# Engineering a nanobody against a Streptomycetaceae carrier protein

The target was a carrier domain-containing protein from Streptomycetaceae, or possibly one domain of it.

Target sequence: MSVAFNLLMQILMETFGLPKRNLHPDATFAELEMDSLSLTELSVLIEEHTGLQMSPFRVKITLTEAADLVDDAADEYLDRMAAAEQEQQRVATARARA

Starting nanobody, numbered sequentially along the chain: QVQLVESGGGLVQPGGSLRLSCVASGFTSFLFSVSDMGWFRQAPGKEREGLSRIAGGSSGTTSYSDSVKGRFTISRDNAKNTVYLQMNSLKPEDTAVYYCARARGDGLGVDGFNYWGQGTQVTVSS

Predicted complex (target, then binder):
């Protein structure tokens, strides 16, 4: 199980009180009886644990798909940081040549 | 302020050893712990070459290129957001700038890594 999946399991068990037996990779949030308010709360808790801003999950995706979205957010965050660093270097180089 | 910062490079004689460190500064604990990390090098006039990879999570699985297997050891310390490369039995052919990087894909190819450090120079010379 990925680190992201284990984090989701932890939050769903500890904060939402969901039984571990219901939290399998193919379970959907709809099957776990989570509504849009709960999924918004989940996204805030994920941001608190990871520092990653997340859109609320849709009720029809699985726990595996949600974990993959967290991993994608980490990749996107680092892509943005790498792009920002390259832009800062480009501006610094342009100023030195002016 | 999110960056990968390599240190520990320098001049060493053939047969010597060096230990490189890479600190993932500004990474959250989650971001570092989920990240597969790797070491690369680039000698003057050559393409950047993947040397070693260490898995994130609880796995810690390592892999090595044939050019360094048995001589170099990758490790990590998640409490310090740090990856290491222990380099033993160094040869003049190991002279290069060494880079730490964070993986996005599989394997040791440059295309599988999406975030890079600035590099540290290693020179192996009499």
């Amino acid at each position: 199980m990925s680190v992201a999946f284990n984090l989701l399991m932890q939050i769903l068990m500890e904060t939402f009180g969901l039984p571990k037996r219901n939290l399998h990779p193919d379970a959907t949030f709809a099957e776990l009886e989570m509504d849009s308010l709960s999924l918004t709360e989940l996204s805030v808790l994920i941001e608190e644990h990871t520092g990653l801003q997340m859109s609320p999950f849709r009720v029809k995706i699985t726990l595996t798909e949600a974990a993959d979205l967290v991993d994608d957010a980490a990749d996107e965050y680092l892509d943005r940081m790498a792009a920002a660093e390259q832009e800062q270097q480009r501006v610094a180089t342009a100023r030195a040549r002016a | 302020q999110v960056q990968l910062v390599e240190s520990g490079g320098g001049l060493v004689q053939p047969g010597g050893s060096l230990r490189l460190s890479c600190v993932a500064s500004g990474f959250t604990s989650f971001l570092f712990s989920v990240s597969d990390m790797g070491w690369f090098r680039q000698a003057p006039g050559k393409e950047r070459e993947g040397l070693s990879r260490i898995a994130g999570g609880s796995s810690g699985t390592t892999s090595y290129s044939d050019s360094v297997k048995g001589r170099f050891t990758i490790s990590r310390d998640n409490a310090k957001n740090t990856v290491y490369l222990q380099m033993n039995s160094l040869k003049p052919e190991d002279t290069a700038v060494y880079y730490c990087a964070r993986a996005r894909g599989d394997g040791l190819g440059v295309d599988g890594f999406n975030y890079w450090g600035q590099g540290t120079q290693v020179t192996v010379s009499s």

Every structure here was predicted, and every statement about binding was inferred from those structures rather than measured.

## CDR1 and the base of CDR3

Step 1 made the mutation L31T in CDR1, where the leucine lay against the target's A74, Y77 and L78. With L31T, the modelled complex seemed more loosely bound, and the starting sequence remained the working design. Threonine reached the same residues, but the binder's T28 lost its hold on target T50, and its V2 left target Y77. A shorter, branched, more polar side chain probably fitted this hydrophobic surface less well and shifted the loop.

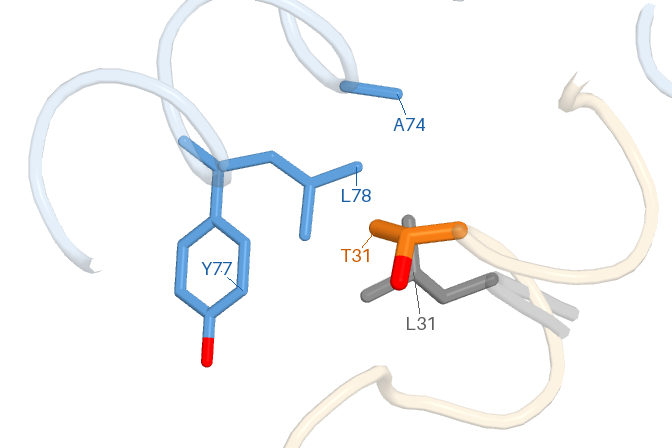
L31T beside target A74, Y77 and L78, with the old side chain in gray, the new one in orange and the target's residues in blue. Dashes in these pictures mark polar contacts in a single prediction; some don't hold up in repeat predictions, and the text doesn't count them.

Step 2 tried F27I+Y115R. In CDR1, F27 rested on target L78, while Y115 in CDR3 covered target L78, M81 and A82. The prediction for this pair was a probable wash, and neither mutation was kept. I27 only grazed target L78, and R115 made just a glancing contact with target Q89. The binder's L31 traded target L78 for L52. These contacts did not explain why so much packing could be lost without an apparent cost.

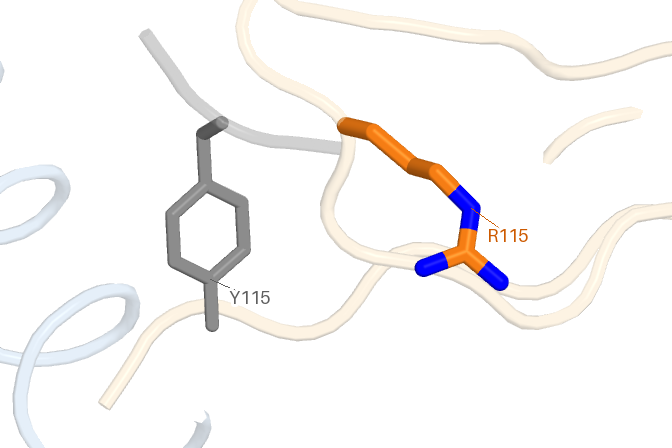
Y115R, with the old binder superimposed on the new pose and no target residue near enough to draw.

Step 3 introduced T28R at a CDR1 threonine that touched target T50 and formed a hydrogen bond with its backbone. The predicted complex was likely looser than with the working design, so T28 stayed. Arginine bonded to the backbone of target E48 instead and lay along T50 and G51, while contacts shifted as far away as the binder's CDR3. A short side chain may have held the loop in place better than a long, flexible one.

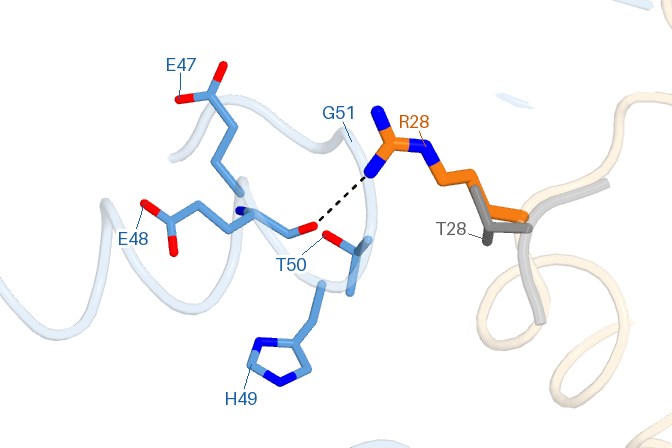
T28R with target E47, E48, H49, T50 and G51.

## The hydrophobic pocket and the acidic patch

Step 4 tested F30L. This CDR1 phenylalanine sat in a largely hydrophobic pocket formed by the target's V3, A4, L7, T50, L52 and V70. In the F30L variant, predicted binding was much weaker than in the working design, and the mutation was dropped. The nanobody could not be placed reliably, so no new contacts could be assigned. Leucine is hydrophobic too, which suggested that the pocket needed the size or flat shape of the ring.

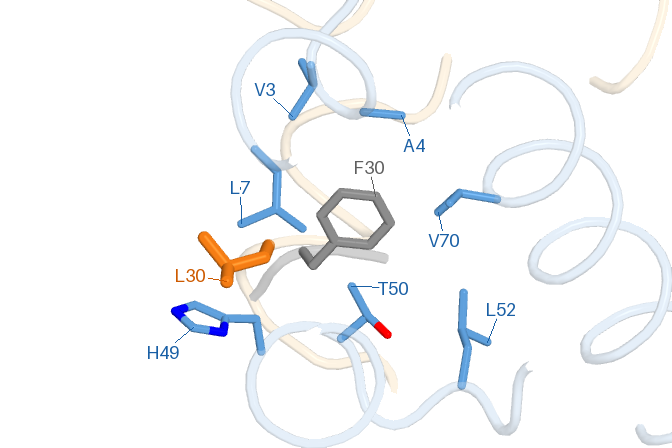
F30L, overlaid on the earlier design's pose, among target V3, A4, L7, H49, T50, L52 and V70.

Step 5 replaced the same pocket-filling ring with valine. With F30V, the computed complex seemed far more loosely bound, and F30 was retained. Again no dependable binding arrangement emerged. Valine is smaller than leucine and branches next to the backbone, so it probably left much of the pocket empty.

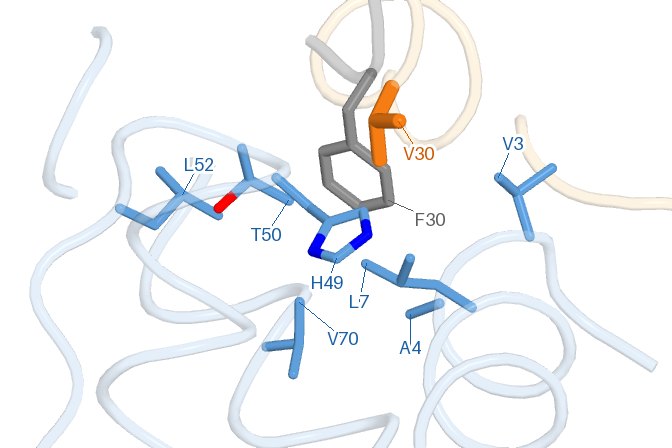
F30V among target V3, A4, L7, H49, T50, L52 and V70.

Step 6 made N114R in CDR3, where the asparagine formed a hydrogen bond with target D79. A large impairment was predicted, and the working design was unchanged. The variant's position on the target was too uncertain to reveal a cause. Arginine might seem a natural partner for aspartate, but the binder's R102 and R104 already occupied the acidic patch of target D75 and D79. Another long, positive side chain may have crowded or repelled them.

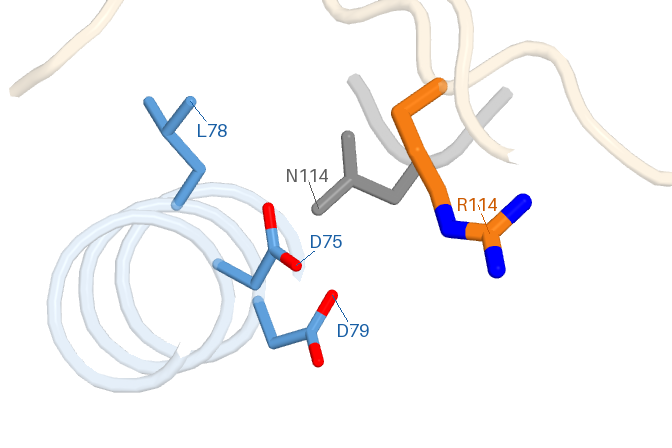
N114R, placed on the earlier design's pose, near target D75, L78 and D79.

Step 7 combined F30M+R104K, changing both the pocket residue and a CDR3 arginine that formed salt bridges with target D75 and D79. The complex bearing this pair was predicted to be much looser than with the working design, and both mutations were discarded. No trustworthy pose was found. Methionine lacks a rigid ring, and lysine lacks arginine's broad hydrogen-bonding group, so either mutation or both could have been responsible.

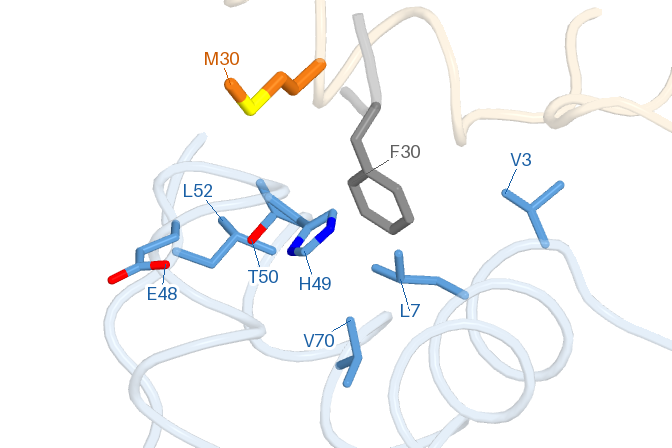
F30M with target V3, L7, E48, H49, T50, L52 and V70.

Step 8 introduced S33V+F113E. S33 in CDR1 only brushed target V3, and F113 in CDR3 had no consistent contact with the target. In this variant, predicted binding was stronger, and it became the working design. V33 now packed against target V3, while E113 had no steady partner. The binder's R102 gained a salt bridge with target D79, and its L31 took over target L52 from F30, although its V2 and R104 lost some packing. Better hydrophobic cover of V3 was a plausible cause, as was an effect of E113 on the shape of CDR3, but neither mutation was tested alone.

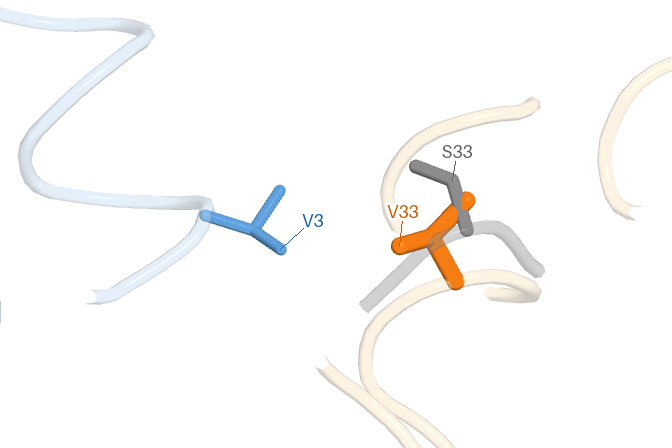
S33V next to target V3.

Step 9 tested R102M in CDR3, where the arginine lay against target L78 and formed the salt bridge with D79. With R102M, the modelled complex seemed far more loosely bound, and the mutation was rejected. The variant had no well-defined position on the target. Methionine resembles the nonpolar stem of arginine but lacks its charged tip, which was probably needed beside the aspartate.

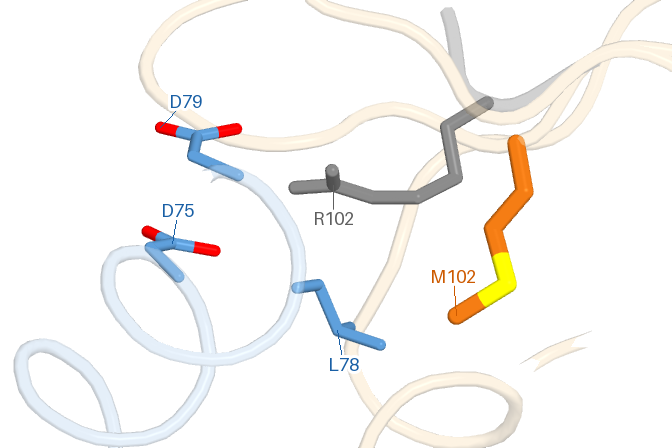
R102M, superimposed on the earlier design's pose, with target D75, L78 and D79.

Step 10 exchanged the same arginine for lysine, placing a different positive group beside target L78 and D79. For R102K, the prediction was a probable impairment, and a large one, so R102 stayed. Lysine still touched L78 but made no salt bridge with D79. Charge alone was apparently insufficient, and the site seemed to require the reach and planar geometry of arginine's guanidinium group.

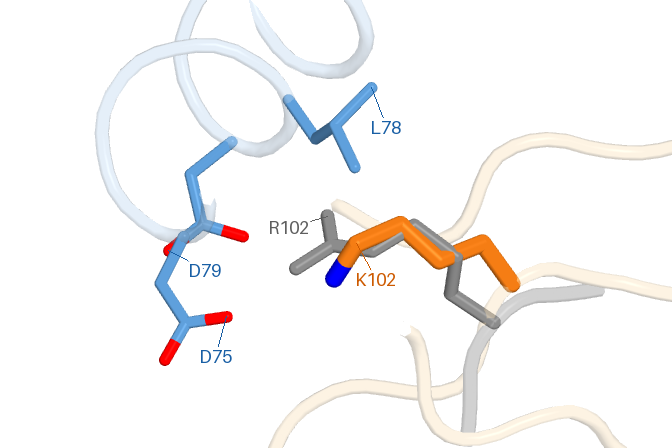
R102K beside target D75, L78 and D79.

Step 11 made F30S, removing the ring that now contacted target V3, A4, L7, T50 and V70. The computed complex was likely much looser than with the working design, which was kept. The nanobody adopted no reliable pose. Small, polar serine presumably could neither fill the pocket nor shield its hydrophobic walls from water.

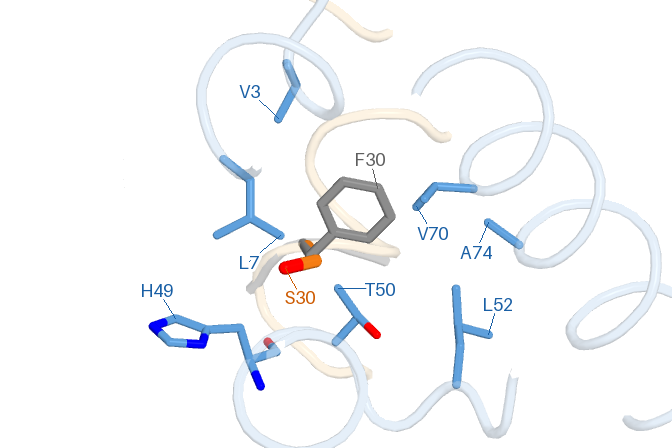
F30S, overlaid on the earlier design's pose, among target V3, L7, H49, T50, L52, V70 and A74.

## The helix around target L78 and the interface rim

Step 12 introduced S35A at a CDR1 serine that lightly touched target L78. In the S35A variant, predicted binding was weaker than in the working design, and serine was retained. Alanine made the same faint contact. The binder's E113 gained contact with target A83, but its L31 and Y115 lost their packing on target L78 and A82, respectively. The serine hydroxyl may have helped to organize the binding loops, which would let a residue matter with little direct contact.

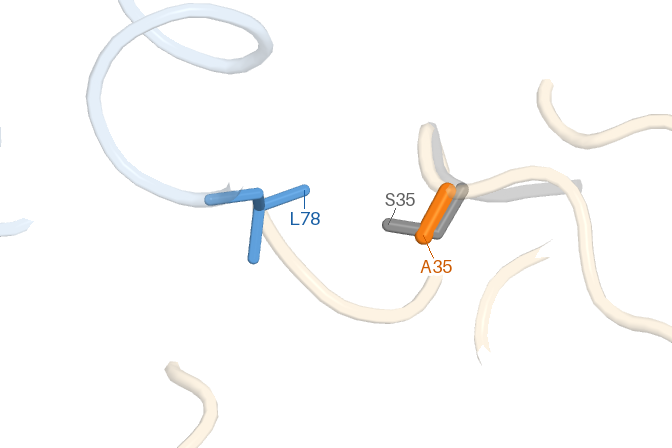
S35A near target L78.

Step 13 tried N114H. In the working design, this asparagine no longer bonded to target D79 and merely skimmed target Q86. With N114H, the predicted complex seemed more tightly bound, and the mutation was carried forward with S33V+F113E. Histidine itself only brushed target A82 and Q86. However, the binder's R104 recovered packing and a salt bridge with target D75, and its F30 regained target L52. The benefit was probably indirect: a compact, mostly neutral ring may have settled CDR3 where arginine had disturbed it.

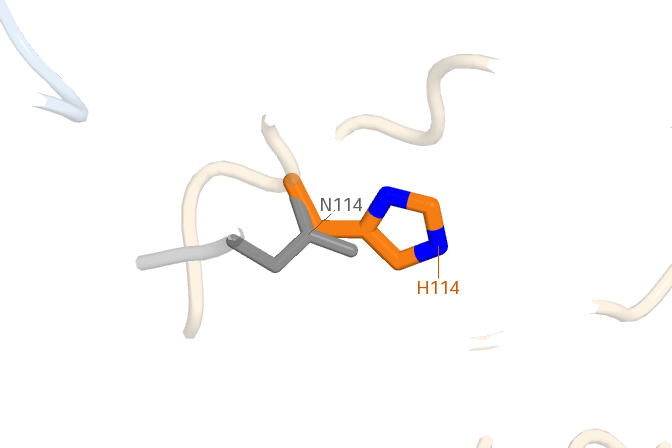
N114H, with no target residue close enough to be shown.

Step 14 combined L31V+G57I. The binder's L31 lay against target L52, A74 and Y77, and G57 in CDR2 just reached target V3. A large impairment was predicted for the pair, and neither was adopted. With no credible pose, the contacts offered no explanation. Valine is short and branched like the threonine of step 1, while isoleucine adds bulk and restricts the backbone where glycine does neither. Their effects could not be separated.

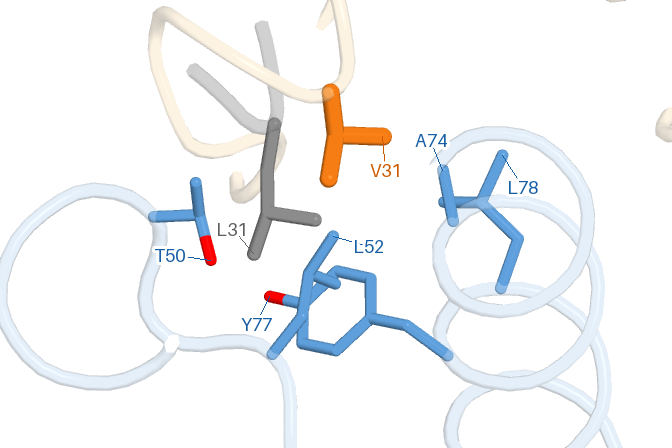
L31V with target T50, L52, A74, Y77 and L78.

Step 15 made F27Y, adding a hydroxyl to the CDR1 ring that rested on target L78. The modelled complex was likely looser than with the working design, so F27 remained. Tyrosine kept that contact, and the binder's L31 joined it on L78, but its F30 lost target L52 and its Y115 lost target M81. Accommodating a polar group in these hydrophobic surroundings may have displaced neighboring side chains.

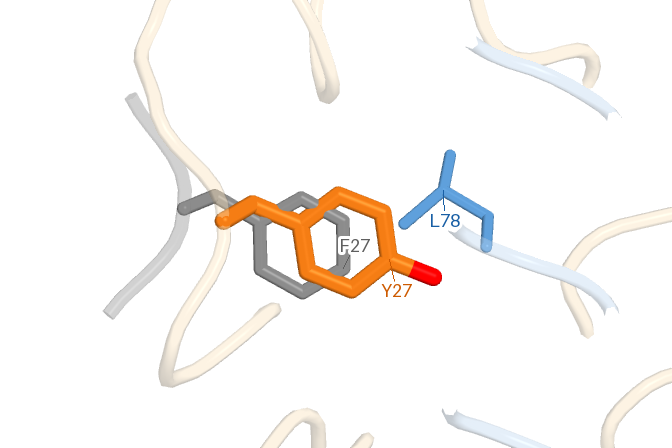
F27Y against target L78.

Step 16 tested Y115I, at the CDR3 tyrosine that now packed against target M81 and A82. In the Y115I variant, computed binding was stronger, and the mutation entered the working design. Isoleucine kept target A82 and exchanged M81 for L78. The binder's L31 also regained target L78, although its F30 lost target L52. A compact aliphatic side chain probably allowed the hydrophobic cluster to close more snugly around L78.

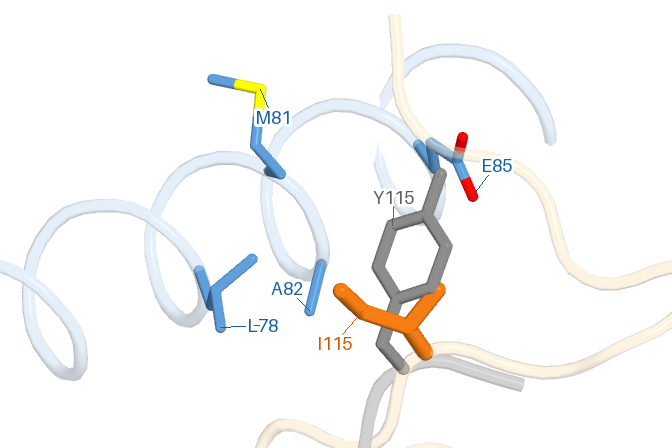
Y115I with target L78, M81, A82 and E85.

Step 17 introduced F30R+G57D, changing the ring in the target's pocket and the CDR2 glycine that grazed target V3. With these mutations, the predicted complex seemed far more loosely bound, and both were set aside. The nanobody could not be positioned with any certainty. Burying a charge among hydrophobic residues is costly, and the earlier F30 variants made F30R a likely cause, but G57D may also have contributed.

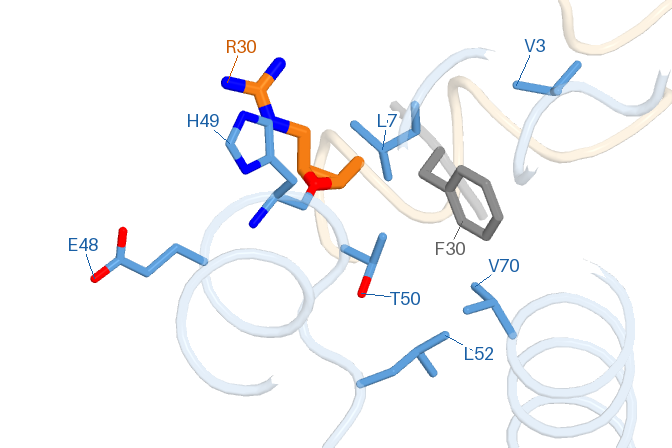
F30R among target V3, L7, E48, H49, T50, L52 and V70.

Step 18 made R102A, shortening the arginine that lay on target L78 and paired with D79. The prediction was a probable impairment of large size, and R102 was kept. Alanine had no lasting contact with the target. The binder's R104 shifted its packing from target D79 to L78, and its L31 lost target L52 and L78. Together with the methionine and lysine variants, this suggested that R102 both supplied a salt bridge and helped align the surrounding interface.

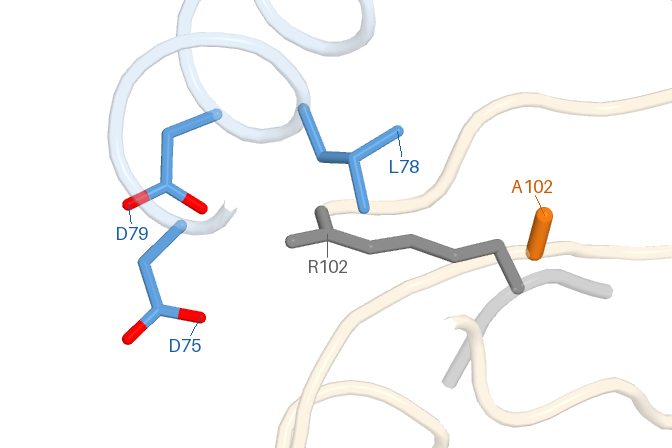
R102A near target D75, L78 and D79.

## The whole interface

The best design carried S33V+F113E+N114H+Y115I. It was predicted to bind far better than the starting nanobody, and its interface was modelled with confidence.

Final sequence: QVQLVESGGGLVQPGGSLRLSCVASGFTSFLFVVSDMGWFRQAPGKEREGLSRIAGGSSGTTSYSDSVKGRFTISRDNAKNTVYLQMNSLKPEDTAVYYCARARGDGLGVDGEHIWGQGTQVTVSS

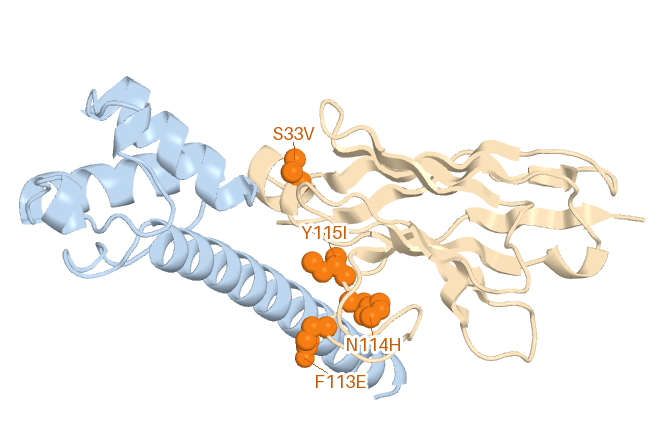
The final complex, with the target in pale blue, the binder in pale orange and the side chains that differ from the start as orange spheres.

The predictions favored a binder anchored by a phenylalanine and an arginine. F30 filled the pocket of target V3, A4, L7, T50 and V70, and leucine, valine and serine each failed to replace it. R102 spanned target L78 and D79, a role that even lysine could not fill. Beside it, the binder's R104 paired with target D75 and D79, although its importance was never tested alone.

Around these anchors, the predictions favored close nonpolar packing. The binder's F27, L31 and I115 gathered around target L78, its V33 and V34 covered target V3, and its short, polar T28 bonded to the backbone of target T50. At the rim, serine was preferred at binder position 35 and histidine at 114, apparently for indirect reasons. E113 touched target D79 in the final model, but its contribution could not be separated from that of V33.

The changes to avoid, on these predictions, were removing the ring at position 30 or the guanidinium group at 102, shortening L31, adding a hydroxyl to F27, and placing arginine at 28 or 114. Even beside the target's acidic patch, positive charge appeared to help only when its position and geometry fitted.